User: The target is EspC, a type VII (ESX) excreted virulence factor from Nocardioides.

Target sequence: MSYEVQCQTLRTHAQLWNGHADDASAARTTIDPAIGDGDAFGWLAGLNQVSDYYNTWTNAMGVALDDAEKCCRYLNAALVSTANDYDDSDQTVATEMATLDRMIEAS

Starting minibinder: SKKLLKRLKKFKKNFVKKKKSYEAYQEMFQKMMEEAAEEFEEDDDSEEAAKERIAKIEAMKEAILVFLKIVLTDFEETEEMLEELAEEEE

Computed backbone of the complex, before any changes:
Amino acid sequence: MSYEVQCQTLRTHAQLWNGHADDASAARTTIDPAIGDGDAFGWLAGLNQVSDYYNTWTNAMGVALDDAEKCCRYLNAALVSTANDYDDSDQTVATEMATLDRMIEAS
Amino acid sequence: SKKLLKRLKKFKKNFVKKKKSYEAYQEMFQKMMEEAAEEFEEDDDSEEAAKERIAKIEAMKEAILVFLKIVLTDFEETEEMLEELAEEEE
Repeated sequence: MSYEVQCQTLRTHAQLWNGHADDASAARTTIDPAIGDGDAFGWLAGLNQVSDYYNTWTNAMGVALDDAEKCCRYLNAALVSTANDYDDSDQTVATEMATLDRMIEAS
Repeated sequence: SKKLLKRLKKFKKNFVKKKKSYEAYQEMFQKMMEEAAEEFEEDDDSEEAAKERIAKIEAMKEAILVFLKIVLTDFEETEEMLEELAEEEE
């Protein structure tokens, strides 16, 4: 597999993870008004544990979605950085060889 | 590339734990709601409000579970790709 194909594959996967990060962020925003809103079951309040379990569950999911977005953003950045290293490594080697050739000819 | 593969496997493991934790909390909440419903005196206005809230919770549950399934599938695809790249680097 050529370096060009490897770089494109890495960038394609990076796009998947950026999309997942956006989806996690959107989901977190969507559930935000419901987080901790266990008092909305107020007429069920003879069973106070319903409100407490709702709050525990929605808070846990909010934290999980925040963490998911961060993980997906990291994977996107790491895959892009890896692809850039492949590109930079090729350019750096070619540049260094061209520089060495000029120095040898000048000698 | 092997370093990224190890980190990706760790993130995948953490995602599986988050999915299991979410499913456990949801199962517990569902049981609490079923027990609360058994203790109700009938009240038509109160029952309709509770049904609407339960329907909202179920829609939220489905969206989150679909998201987690897609993410876990893509973990496996990215893991496989990185494994192939690591073999070519050796």

Reply: All structures and binding changes here are computed rather than measured, reflecting how a prediction rates each variant's interface.

User: The binder's Phe75, on helix 2, rests against the target's Trp17 and Leu75. What does F75Y do?

Reply: The modelled interface deteriorates. Tyr75 keeps the target's Trp17 but loses Leu75, and the binder shifts its pose. The added hydroxyl probably suits this nonpolar patch poorly. The starting design remains the template.

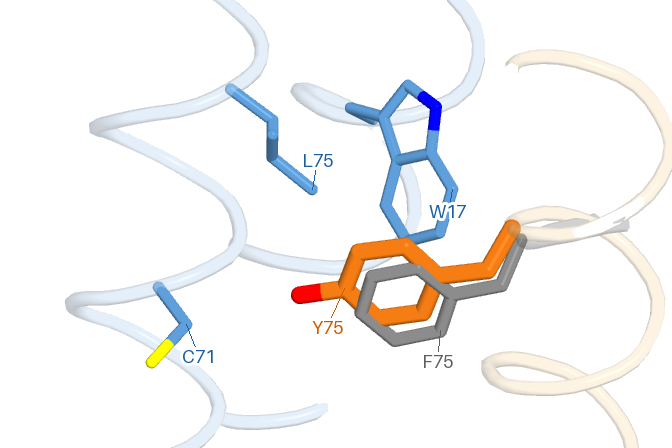
F75Y, with the old side chain in gray, the new one in orange, and the target's Trp17, Cys71 and Leu75 in blue. These views use one predicted model apiece and draw its polar contacts as dashes; the text counts only contacts that most of the models share.

User: What about E39Y? Glu39, on binder helix 1, only grazes the target's Leu47.

Reply: It is predicted to be tolerated, with no gain, so the template stays. Tyr39 just brushes the target's Leu44, and the ring likely buries too little surface to matter.

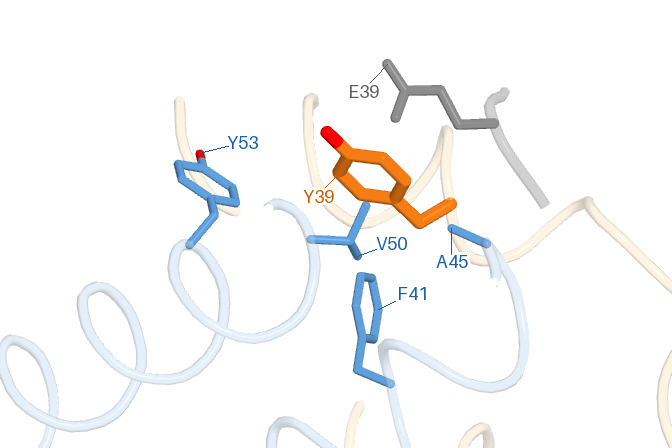
E39Y, with the old binder laid onto the new pose and the target's Phe41, Ala45, Val50 and Tyr53 shown.

User: Glu77 on binder helix 2 is in faint contact with the target's His13. How does E77I fare?

Reply: This mutation is computed to be unfavorable. Ile77 does settle against His13, but the pose shifts, and binder contacts with the target's Trp43, Tyr54 and Asp23 give way while others form. That rearrangement may cost more than the local packing earns.

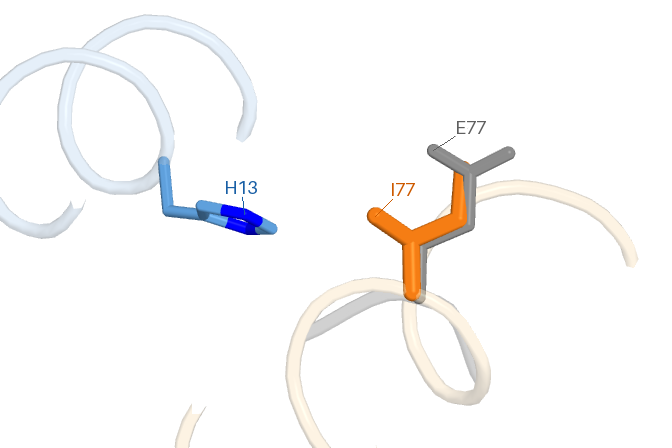
E77I beside the target's His13.

User: And A50F, where the small alanine on binder helix 2 meets the target's Trp43?

Reply: The modelled interface is about as good as before, and the mutation is not kept. Phe50 lies against the target's Phe41 and Leu44 instead of Trp43, which looks like an even exchange of hydrophobic contacts.

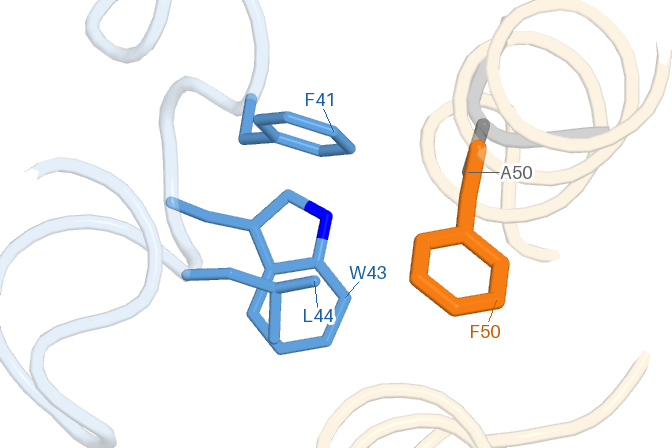
A50F with the target's Phe41, Trp43 and Leu44.

User: Met81 on binder helix 2 lies against the target's Thr9, Leu10 and His13. What happens with M81E?

Reply: The modelled interaction gets weaker. Of those three partners, Glu81 holds only Thr9. A carboxylate is costly to shield from water, so it is probably a poor neighbor for the target's Leu10.

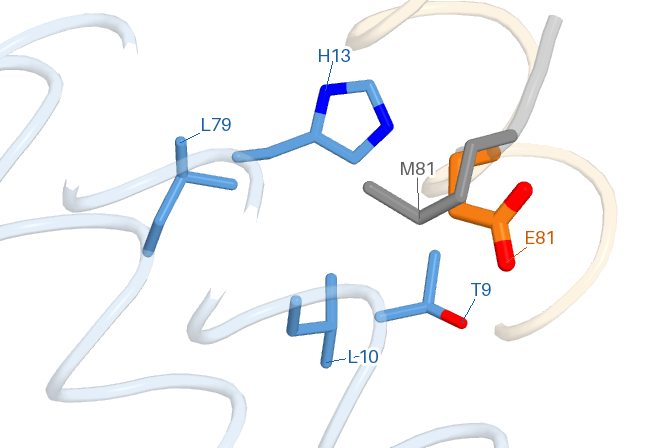
M81E with the target's Thr9, Leu10, His13 and Leu79.

User: What does F75W do to the binder site that touches the target's Trp17 and Leu75?

Reply: It is predicted to be damaging. Trp75 keeps both partners, but helix 1 contacts change, with the binder's Arg7 no longer lying against the target's Tyr74. The bulkier ring may disturb the fit nearby. Together with the tyrosine variant, this suggests a site sized for phenylalanine.

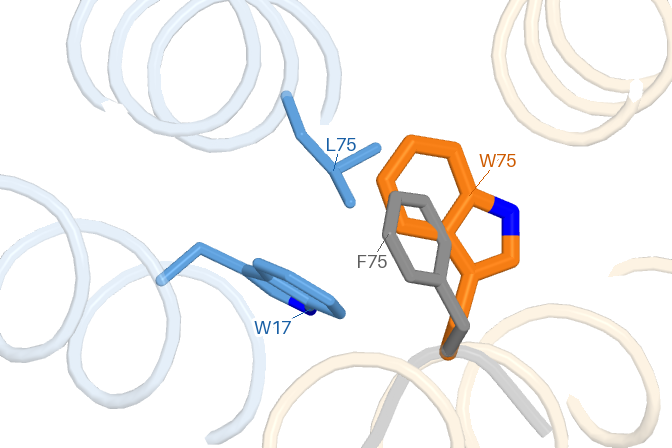
F75W with the target's Trp17 and Leu75.

User: E39R reverses the charge of the binder glutamate that skims the target's Leu47. What follows?

Reply: The predicted interaction is essentially unchanged. Arg39 forms a hydrogen bond to the backbone of the target's Gly46, but such a peripheral bond probably gains little in competition with water. The template keeps Glu39.

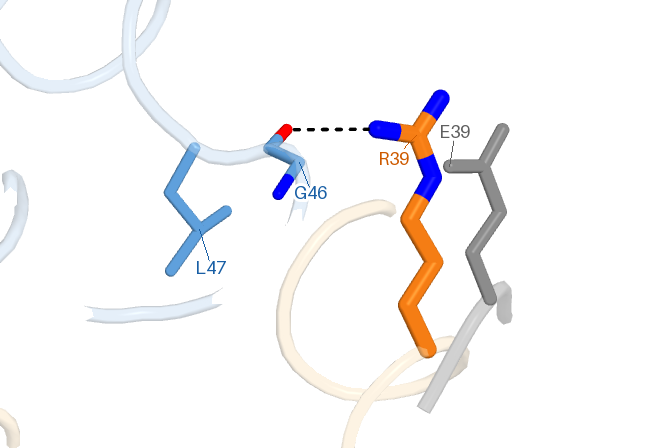
E39R near the target's Gly46 and Leu47.

User: Met32 on binder helix 1 leans on the target's Tyr53. How about M32V?

Reply: The change is computed to be neutral and is not carried forward. Val32 still reaches the target's Tyr53 and adds Val50, so a shorter hydrophobic side chain seems to serve equally well.

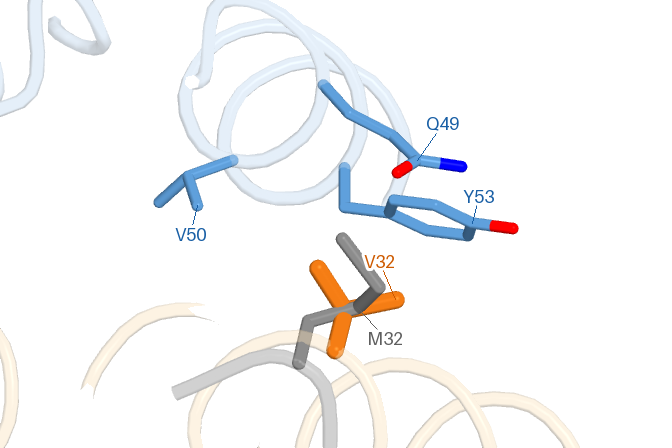
M32V with the target's Gln49, Val50 and Tyr53.

User: And E39G, which removes the binder side chain that lightly touches the target's Leu47?

Reply: The modelled interface holds steady, and the template stays. Gly39 has no consistent target contact. With tyrosine, arginine and glycine all matching glutamate, this position appears to contribute little.

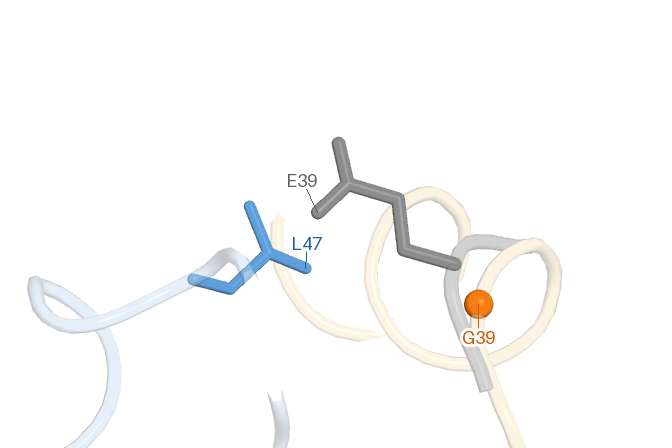
E39G near the target's Leu47.

User: Leu68 on binder helix 2 has no stable partner on the target. What does L68Y do?

Reply: The modelled interface improves, and this variant becomes the template. Tyr68 only grazes the target's Ala64, while elsewhere the binder's Phe29 gains the target's Trp57. The longer side chain may help span the gap, but so light a contact does not really explain the gain.

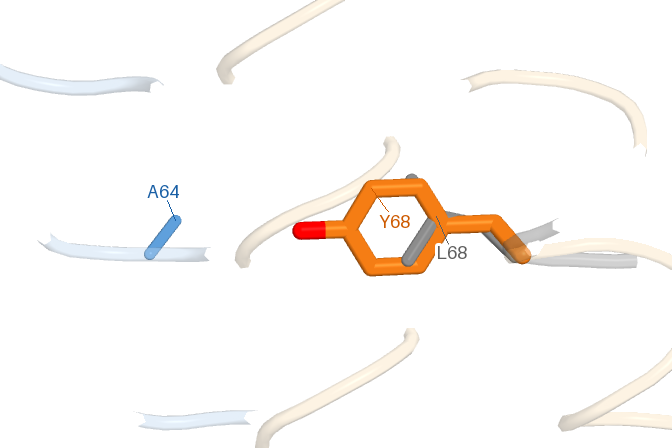
L68Y beside the target's Ala64.

User: Tyr22 on binder helix 1 sits against the target's Trp57 and Met61. What comes of Y22L?

Reply: The modelled interaction gets stronger, so Leu22 joins Tyr68 in the template. The leucine contacts the target's Ala60 and Met61, and the binder's Tyr25 now reaches Ala60 too. A compact nonpolar side chain plausibly lets the helix nestle against this small residue.

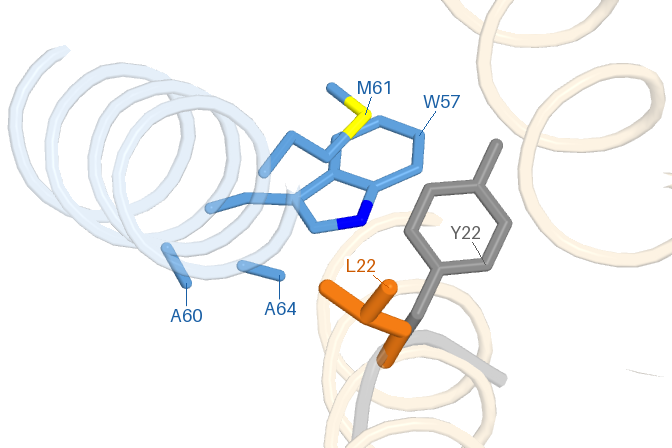
Y22L with the target's Trp57, Ala60, Met61 and Ala64.

User: Ile57 on binder helix 2 touches the target's Tyr54 and Trp57. How does I57T compare?

Reply: It is predicted to be advantageous and is added to the template. Thr57 stays against both rings and also forms a hydrogen bond to the target's Tyr54. Threonine is branched like isoleucine, so it likely preserves the packing while giving the tyrosine's hydroxyl a partner.

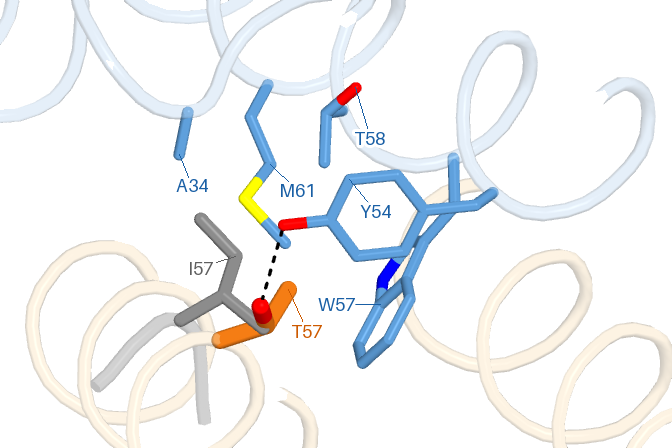
I57T among the target's Ala34, Tyr54, Trp57, Thr58 and Met61.

User: In this template, Arg53 on binder helix 2 forms a salt bridge with the target's Asp37 and lies along Ala40 and Phe41. What about R53H?

Reply: The swap is computed to be unfavorable. His53 touches all three and hydrogen-bonds to the target's Tyr54, but the salt bridge is gone. Histidine is shorter and mostly uncharged, and its new contacts apparently cannot replace that charge pairing.

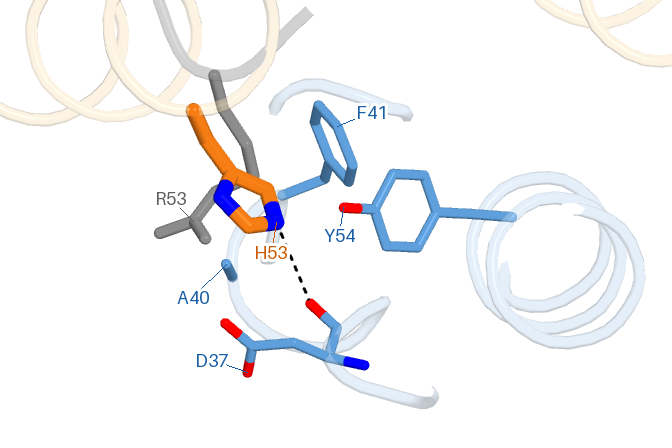
R53H with the target's Asp37, Ala40, Phe41 and Tyr54.

User: Phe29 on binder helix 1 meets the target's Phe41, Tyr53, Tyr54 and Trp57. What is the effect of F29Q?

Reply: With glutamine there, the modelled interface deteriorates. Gln29 retains only Tyr54 from that group. A flexible polar amide probably cannot fill this aromatic cluster as a flat hydrophobic ring does.

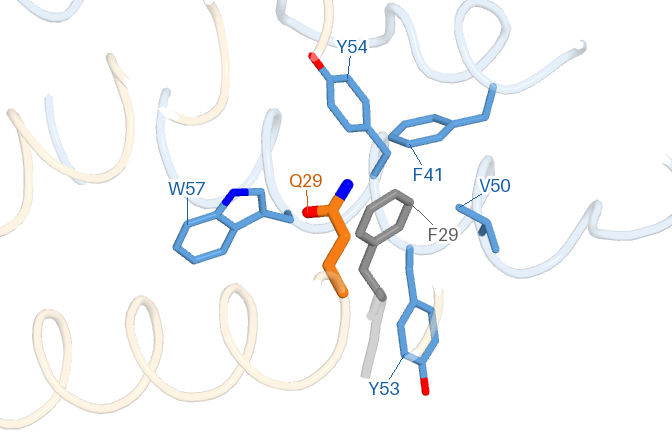
F29Q among the target's Phe41, Val50, Tyr53, Tyr54 and Trp57.

User: What does M81R do, replacing the binder methionine that contacts the target's Thr9, Leu10 and His13?

Reply: It is predicted to be tolerated, though the template keeps methionine. Arg81 only skims Thr9 and Leu10, while the binder's Glu77 and Thr78 gain contacts with the target's His13, perhaps compensating. Since glutamate and arginine both loosen the local packing, glutamate's penalty may owe more to its negative charge or shorter reach, although the two variants have different templates.

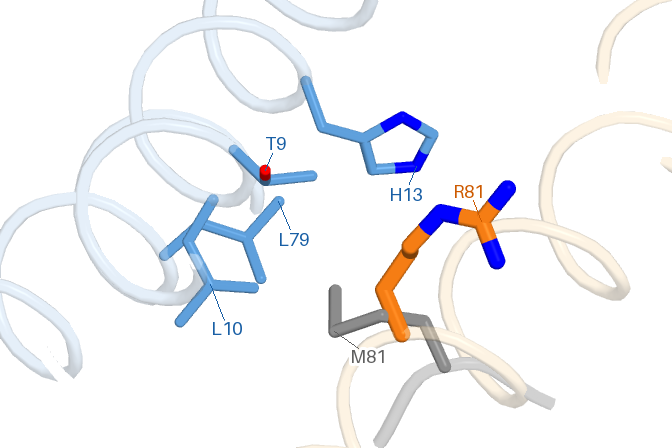
M81R with the target's Thr9, Leu10, His13 and Leu79.

User: Phe11 on binder helix 1 rests on the target's Cys71, Tyr74 and Leu75. How does F11W fare?

Reply: The modelled interaction gets much weaker. Trp11 keeps the target's Cys71 and Leu75 and reaches Ile104, but leaves Tyr74. The binder's Arg7 also loses both its hydrogen bond and its packing with that tyrosine. The larger ring likely cannot sit as phenylalanine does, disrupting the neighboring contacts as well.

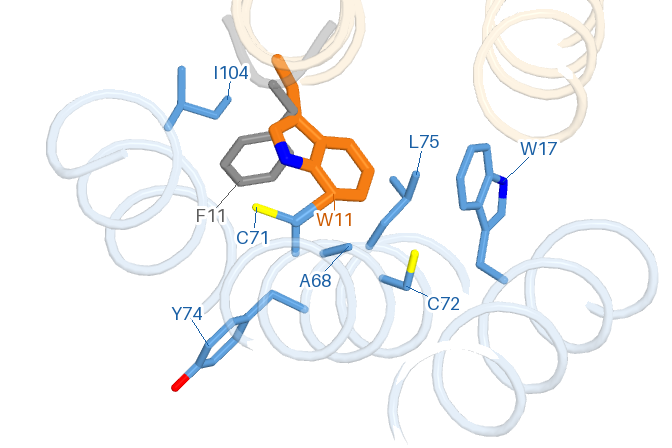
F11W with target residues including Cys71, Tyr74, Leu75 and Ile104.

User: Glu89, near the tip of binder helix 2, hydrogen-bonds to the target's Tyr86. And E89L?

Reply: That mutation is predicted to be damaging. Leucine's side chain cannot form the bond and makes only a glancing contact with the target's Met1, which probably does not repay the loss.

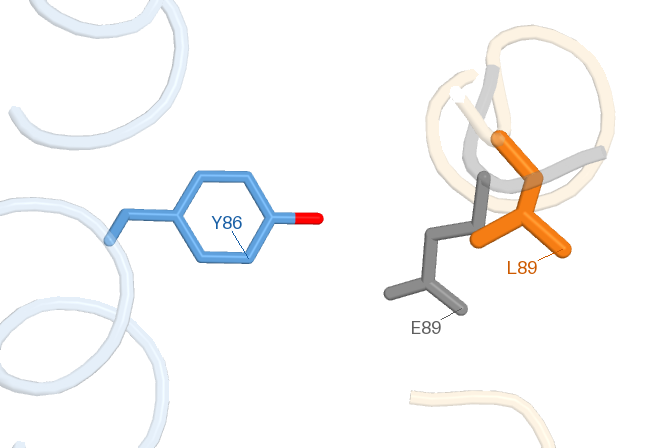
E89L beside the target's Tyr86.

User: Which design is best overall?

Reply: It is the template carrying L68Y, Y22L and I57T. Its modelled interface is greatly improved over the start and is predicted with confidence. In this complex, the binder's Tyr68 hydrogen-bonds to the backbone of the target's Ala64, a possible clue to that mutation's benefit.

Final sequence: SKKLLKRLKKFKKNFVKKKKSLEAYQEMFQKMMEEAAEEFEEDDDSEEAAKERIAKTEAMKEAILVFYKIVLTDFEETEEMLEELAEEEE

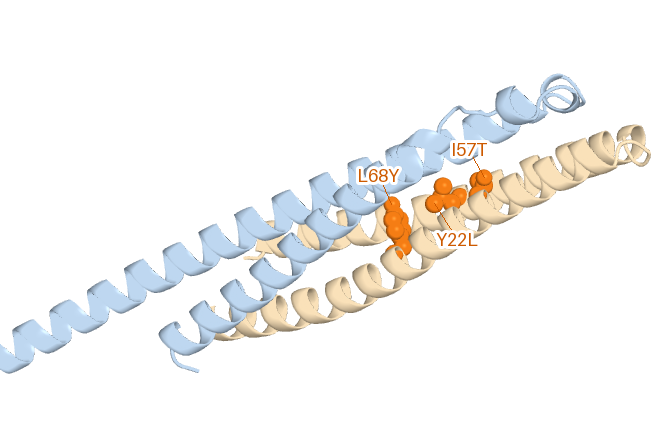
The whole final complex, with the target in pale blue, the binder in pale orange and the side chains that differ from the start as orange spheres.

User: What does this target want from a binder?

Reply: The predictions favor two helices presenting a closely fitted hydrophobic face. Phenylalanine is preferred at binder position 11, against the target's Cys71, Tyr74 and Leu75, at 29, within the target's aromatic cluster, and at 75, against the target's Trp17 and Leu75. A compact leucine suits position 22, beside the target's Ala60 and Met61.

They also favor polar groups with specific partners: the binder's Arg53 with the target's Asp37, and likewise Thr57 with Tyr54, Tyr68 with the Ala64 backbone, and Glu89 with Tyr86. Binder position 39 accepts varied side chains, while 32 takes methionine or valine, 50 alanine or phenylalanine, and 81 methionine or arginine.

The predictions disfavor larger rings at binder positions 75 and especially 11, a polar amide at 29, glutamate at 81, isoleucine at 77, and giving up the salt bridge at 53 or the hydrogen bond at 89.